Tuning an antibody against At1g05835

The target is the uncharacterized protein At1g05835 from Arabidopsis thaliana.

Target sequence: AICEGKSSEPAVRQTQVKWREGKKFRVEVMNKCPMCPIINLRLKCQGFPQSLVDPTFLRVLSSSAGNCVVNDGLPLSPMQTLSFNYSNTHQFALRPLSWSFQCE

Starting antibody Fv, with the heavy and light chains each numbered sequentially: VH: EVQLVQSGAEVKKPGESLKISCKGSGYTFTSYWIGWVRQMPGKGLEWMGDIIPRISYTTYSEKFKVQVTISADKSISTAYLQWSSLKASDTAMYYCARINYRDGDNYILAFDYWGQGTLVTVSS VL: DIVMTQTPLSLSVTPGQPASISCRSSQSFENSFGNTYLHWYLQKPGQSPQLLIYKISNRASGVPDRFSGSGSGTDFTLKISRVEAEDVGVYYCSQFYNRLWTFGQGTKVEIK

Every structure and outcome here is a model's prediction, and none comes from an experiment.

1. The first design changes heavy serine 31 to leucine, in CDR-H1. Predicted affinity decreases slightly. Serine only grazes target Met35, and the larger leucine does no more, so the added hydrophobic bulk seems to find little to bury against. The starting antibody remains the template for the next change.

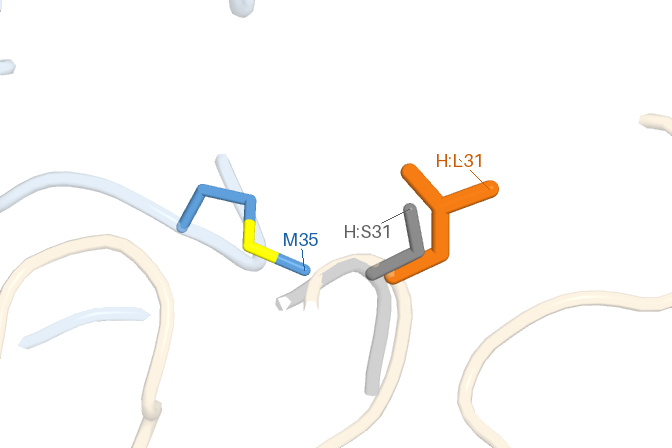
Heavy serine 31 to leucine beside target Met35, with the old side chain in gray, the new one in orange and the target in blue. Dashes in these pictures mark polar contacts in a single prediction; the text counts only contacts that most of the models share.

2. Changing light arginine 99 to isoleucine, in CDR-L3, greatly increases predicted affinity. Arginine lies against target Ser77, Met79 and Gln80 and hydrogen-bonds to the backbone of Pro78, while isoleucine keeps only the Ser77 and Gln80 contacts. Those losses do not explain the gain. One possibility is that a compact hydrophobic residue suits this uncharged patch better than a charge that must shed water to fit. This design becomes the template.

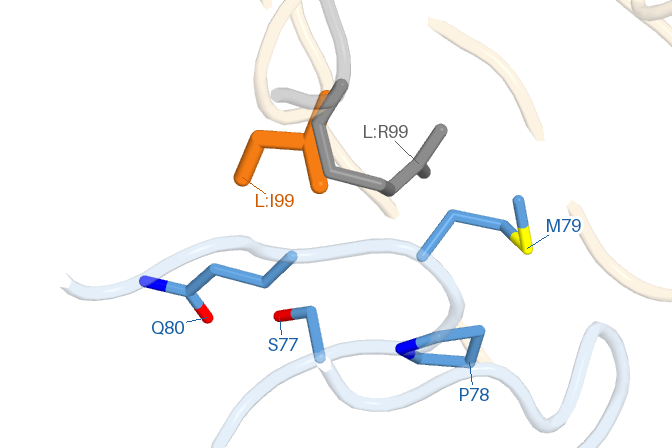
Light arginine 99 to isoleucine, with target Ser77, Pro78, Met79 and Gln80.

3. With heavy tyrosine 107 changed to tryptophan, in CDR-H3, predicted affinity probably decreases. Both rings touch target Met79, but tryptophan gives up tyrosine's hydrogen bond to the backbone of target Lys32 and rests on Pro34. The added packing may not repay the lost polar anchor, and the template keeps tyrosine.

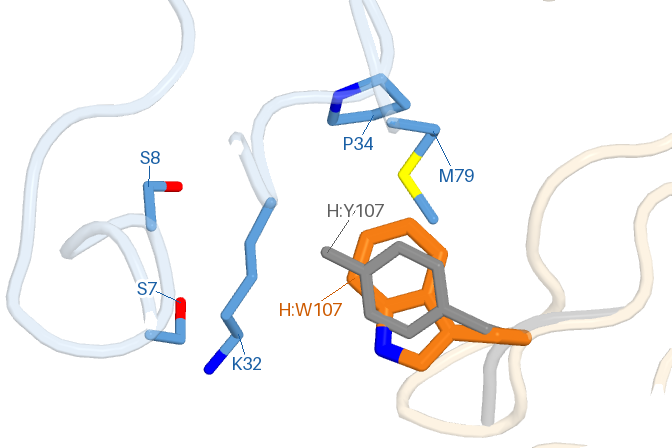
Heavy tyrosine 107 to tryptophan, near target Ser7, Lys32, Pro34 and Met79.

4. In CDR-H2, changing heavy tyrosine 57 to phenylalanine brings a likely decrease in predicted affinity. The ring still sits against target Pro37, Ser77 and Pro78, but without the hydroxyl its hydrogen bond to Ser77 disappears. An uncertain result is thin evidence that the bond itself matters. The change is set aside.

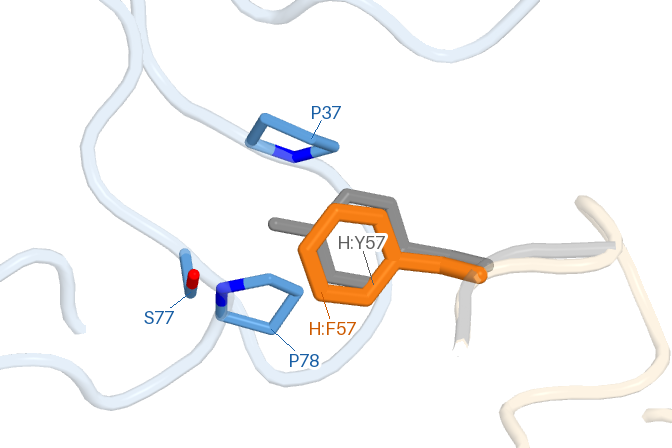
Heavy tyrosine 57 to phenylalanine, with target Pro37, Ser77 and Pro78.

5. This design changes heavy aspartate 105 to asparagine, in CDR-H3, and predicted affinity decreases. Aspartate makes glancing contact with target Ser7, whereas asparagine has no lasting contact with the target. The two are nearly the same shape, which suggests that the negative charge is useful, though so faint a contact cannot show why. Aspartate stays.

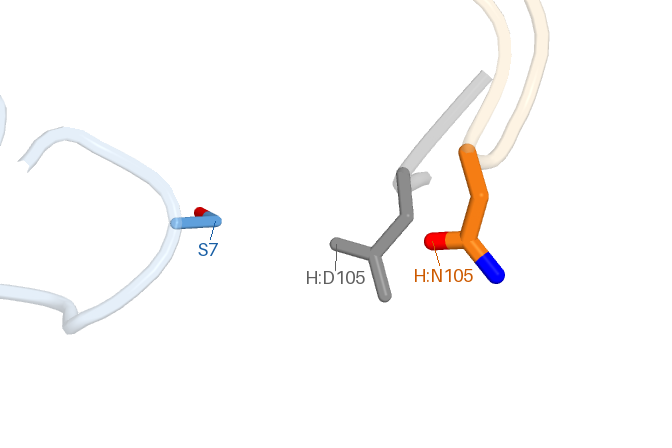
Heavy aspartate 105 to asparagine, beside target Ser7.

6. Changing heavy tyrosine 57 to isoleucine leaves predicted affinity about the same. Isoleucine holds on to target Pro37 but loses Ser77 and Pro78, hydrogen bond included. Elsewhere, heavy Asp105 gains a hydrogen bond to target Ser7, and the CDR-L1 backbone bonds to target Arg13, which may compensate. The bond to Ser77 thus looks dispensable, and its loss alone does not account for the phenylalanine result. The template is unchanged.

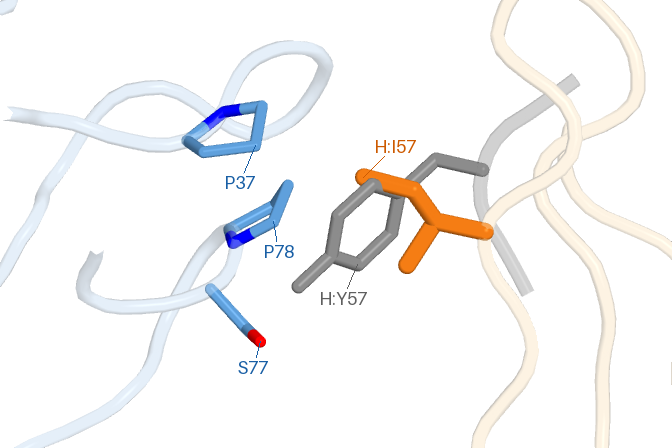
Heavy tyrosine 57 to isoleucine, with target Pro37, Ser77 and Pro78.

7. In CDR-H1, heavy tryptophan 33 changes to phenylalanine. Predicted affinity decreases sharply. Tryptophan presses against target Pro34 and Met79 and hydrogen-bonds to the Pro34 backbone. Phenylalanine, smaller and with no donor in its ring, touches target Met35 and Pro78 instead. Heavy Arg54 finds new bonds to the target backbone, but these apparently cannot replace the indole's combination of reach and hydrogen bonding. Tryptophan is retained.

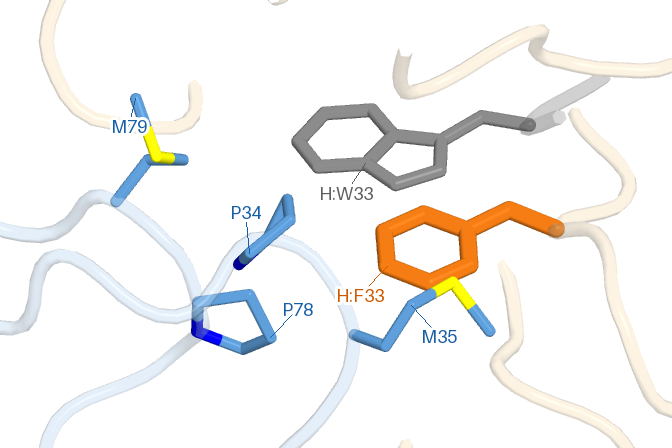
Heavy tryptophan 33 to phenylalanine, among target Pro34, Met35, Pro78 and Met79.

8. When heavy arginine 102 changes to valine, in CDR-H3, predicted affinity holds roughly steady. Arginine leans on target Pro34, while the short valine makes no consistent contact. Meanwhile heavy Ile55 meets target Pro37 and Glu104, and heavy Lys74 forms a salt bridge with that glutamate. Gains and losses may cancel, and the template keeps arginine.

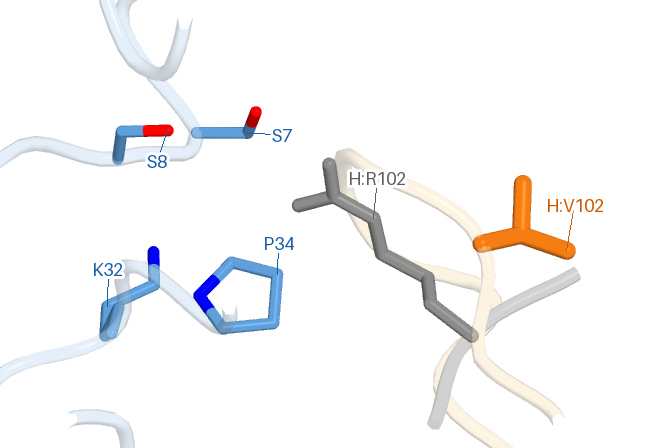
Heavy arginine 102 to valine, near target Ser7, Ser8, Lys32 and Pro34.

9. Changing heavy tryptophan 33 to valine probably decreases predicted affinity. Valine reaches only target Met35, abandoning Pro34 and Met79, and its side chain cannot form a hydrogen bond. Phenylalanine loses the same interactions, so hydrophobic character alone seems insufficient here. The change is dropped.

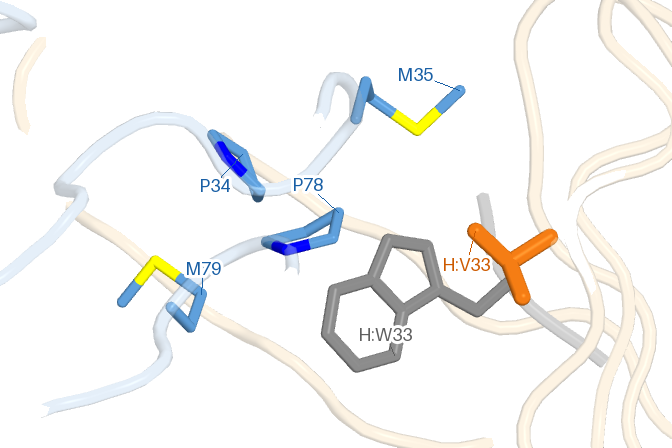
Heavy tryptophan 33 to valine, among target Pro34, Met35, Pro78 and Met79.

10. The next design changes heavy isoleucine 55 to tyrosine, in CDR-H2. Predicted affinity decreases. Isoleucine contacts target Cys103, and tyrosine extends this to Met35 and Cys36. However, heavy Arg54 loses target Ile2, and light Phe33 loses target Val12 and Arg13. These shifts, or the cost of placing a hydroxyl near sulfur-rich, largely nonpolar residues, may outweigh the wider contact. The template stays as it is.

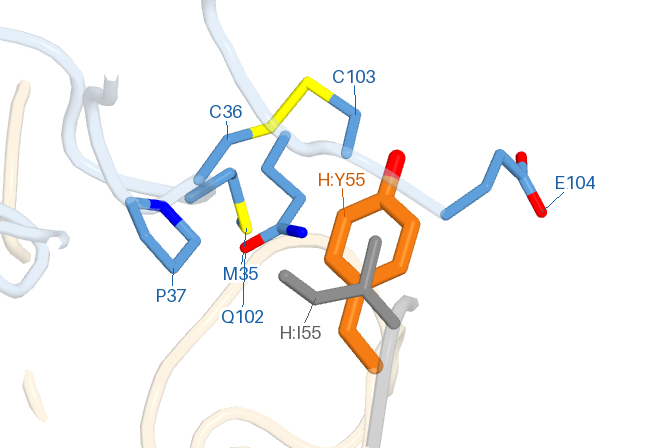
Heavy isoleucine 55 to tyrosine, with target Met35, Cys36, Pro37 and Cys103.

11. In CDR-L1, changing light phenylalanine 33 to aspartate increases predicted affinity. The ring lies across target Ala11, Val12, Arg13 and Met30. Aspartate keeps Met30 and forms a salt bridge with target Lys32, while heavy Asp105 and Tyr107 pick up contacts with target Ser7. A small acid plausibly suits the neighboring lysine and lets CDR-H3 settle closer. The change joins light Ile99 in the template.

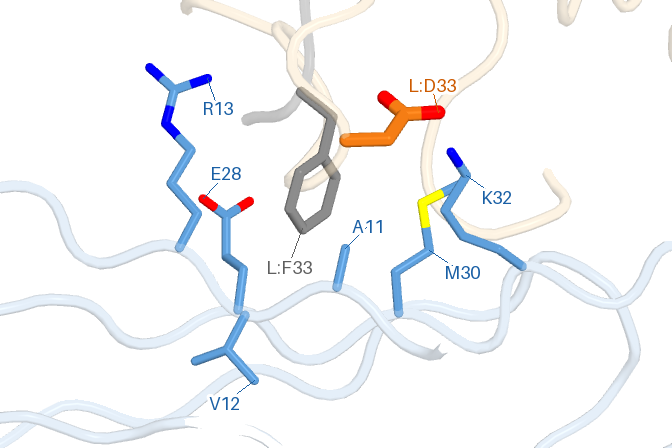
Light phenylalanine 33 to aspartate, with target Ala11, Val12, Arg13, Met30 and Lys32.

12. With heavy arginine 102 changed to tyrosine, predicted affinity decreases. In this template, arginine hydrogen-bonds to target Ser7 and Ser8 as well as touching Pro34. Tyrosine sustains none of this, and heavy Asp105 and Tyr107 lose their own bonds to Ser7. Valine is tolerated in design 8, where the template's arginine lacks those serine bonds, so this position's value may depend on its surroundings. Arginine stays.

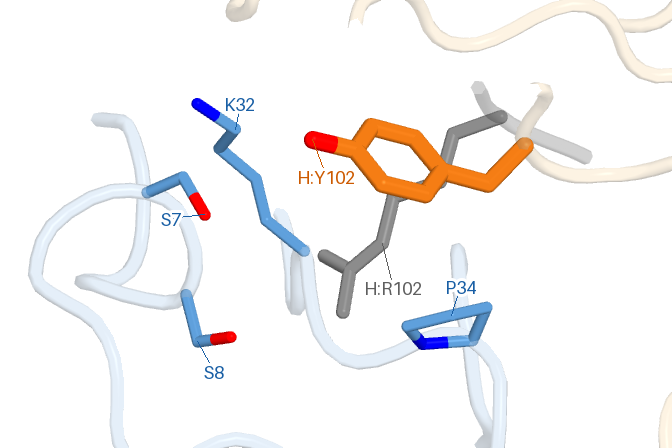
Heavy arginine 102 to tyrosine, near target Ser7, Ser8, Lys32 and Pro34.

13. Changing light aspartate 33 to tryptophan produces a large decrease in predicted affinity. Tryptophan covers target Ala11, Met30 and Lys32 but cannot form the salt bridge, and heavy Arg102 lets go of target Ser7, Ser8 and Pro34. Both aromatic residues fare worse than aspartate here, suggesting that a bulky ring hinders the fit of CDR-H3. The template retains aspartate.

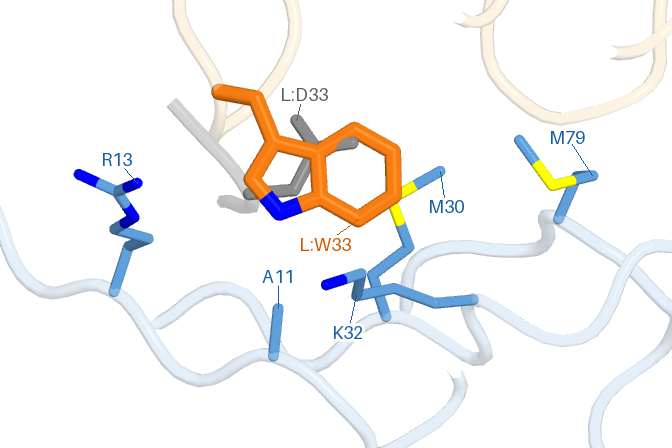
Light aspartate 33 to tryptophan, with target Ala11, Met30 and Lys32.

14. Here heavy isoleucine 55 changes to serine, and predicted affinity is essentially unchanged. In the current template, isoleucine merely skims target Met35, Cys36, Pro37 and Cys103, so there seems little to lose when serine brushes Met35 alone. Heavy Tyr57 also parts from target Ser77, again suggesting that this bond is optional. Serine is not adopted.

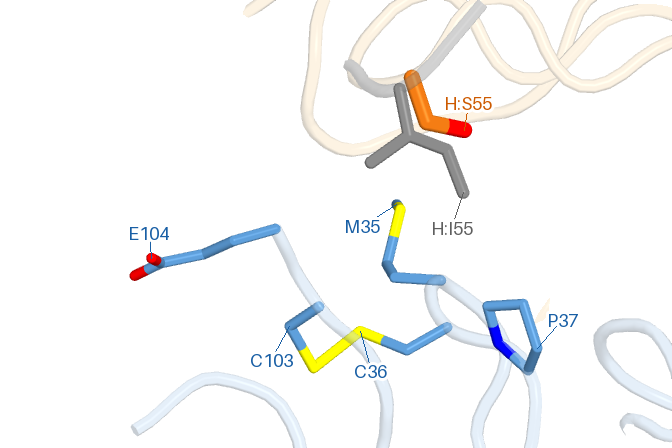
Heavy isoleucine 55 to serine, near target Met35, Cys36, Pro37 and Cys103.

15. Changing light phenylalanine 96 to isoleucine, in CDR-L3, makes little difference to predicted affinity. The ring's contact with target Met79 is lost, but light Ile99 takes up that methionine, and heavy Arg102 bonds to the backbone of target Ile2. Light Asp33 also loses its salt bridge to target Lys32, hinting that the bridge is not aspartate's whole benefit. The template keeps phenylalanine.

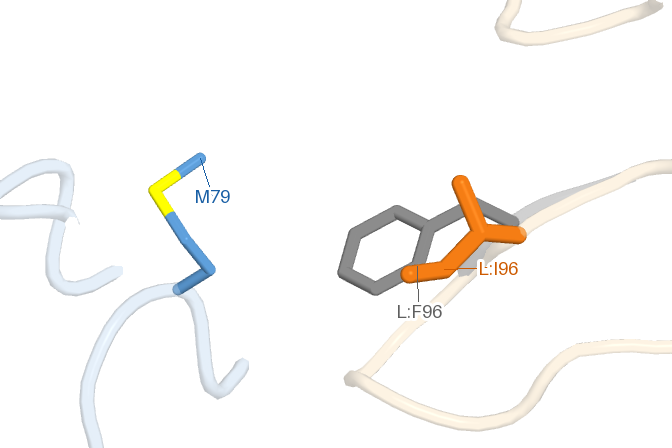
Light phenylalanine 96 to isoleucine, beside target Met79.

16. When heavy isoleucine 55 changes to phenylalanine, predicted affinity increases slightly. Isoleucine's loose contacts give way to a ring seated against target Ile2, Met35, Cys36 and Cys103, with no contacts lost elsewhere. Since serine is tolerated, this nonpolar packing looks like a modest bonus. Tyrosine's poorer result may reflect its hydroxyl, although that design uses a different template. Phenylalanine is carried forward.

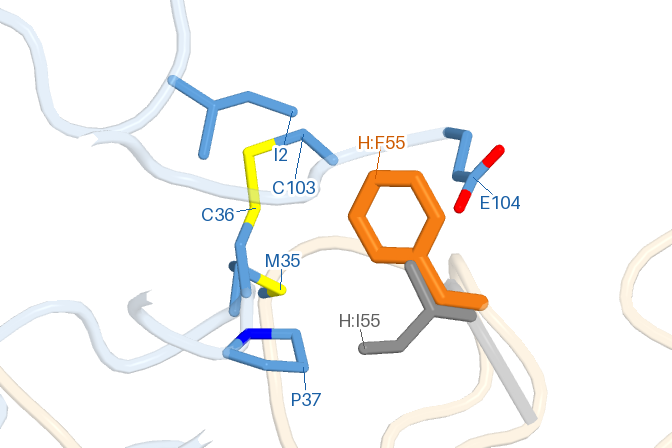
Heavy isoleucine 55 to phenylalanine, with target Ile2, Met35, Cys36 and Cys103.

17. Changing heavy isoleucine 52 to leucine, in CDR-H2, slightly decreases predicted affinity. Isoleucine spans target Met35 and Pro78, while leucine touches only Met35. Heavy Trp33 shifts its packing from target Pro34 and Met79 to Pro78, and heavy Phe55 loses Met35. Simply moving a side chain's branch point appears to unsettle its neighbors, and isoleucine stays.

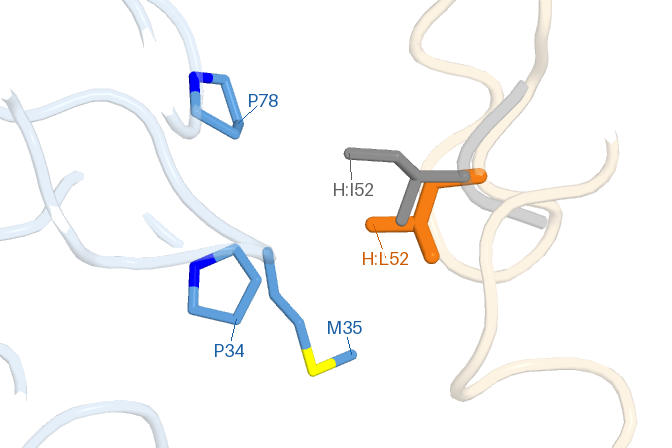
Heavy isoleucine 52 to leucine, with target Pro34, Met35 and Pro78.

The best overall is design 16, which combines light arginine 99 to isoleucine, light phenylalanine 33 to aspartate and heavy isoleucine 55 to phenylalanine. Its predicted affinity is far higher than the starting antibody's, and its interface is modelled with confidence.

Final sequence: VH: EVQLVQSGAEVKKPGESLKISCKGSGYTFTSYWIGWVRQMPGKGLEWMGDIIPRFSYTTYSEKFKVQVTISADKSISTAYLQWSSLKASDTAMYYCARINYRDGDNYILAFDYWGQGTLVTVSS VL: DIVMTQTPLSLSVTPGQPASISCRSSQSFENSDGNTYLHWYLQKPGQSPQLLIYKISNRASGVPDRFSGSGSGTDFTLKISRVEAEDVGVYYCSQFYNILWTFGQGTKVEIK

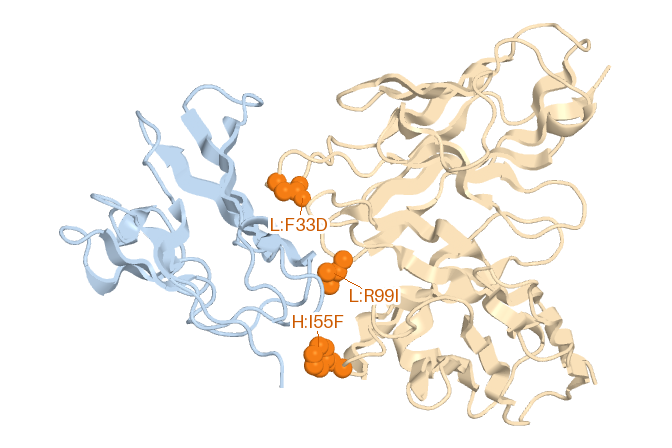
The whole final complex, with the target in pale blue, the antibody in pale orange and the side chains that differ from the start as orange spheres.

So what does this target want from a binder? Around target Pro34, Met35, Pro78 and Met79, the predictions favor closely fitted hydrophobic shapes: tryptophan at heavy 33, for its packing and backbone hydrogen bond, and, more mildly, isoleucine at heavy 52. Beside target Gln80, they strongly prefer isoleucine to arginine at light 99. Phenylalanine at heavy 55 adds a little against the nonpolar patch around target Ile2 and Cys103.

Around target Lys32, Ser7 and Ser8, the predictions favor polar partners: a small acid at light 33, aspartate at heavy 105, probably tyrosine at heavy 107 and, once light Asp33 is present, arginine at heavy 102. Light Glu30, Tyr97 and Asn98 make further polar contacts with target Arg13, Glu28 and Thr81, respectively, though no design tests them. Heavy 57 and light 96 both tolerate isoleucine.

The predictions argue most strongly against shrinking heavy Trp33 or putting a bulky aromatic at light 33. They also disfavor removing the charge at heavy 105 and, in the templates tried, placing tyrosine at heavy 55 or 102. A side chain that touches more of this target is not reliably favored, so each change is best judged by its chemistry and by what happens to its neighbors' contacts.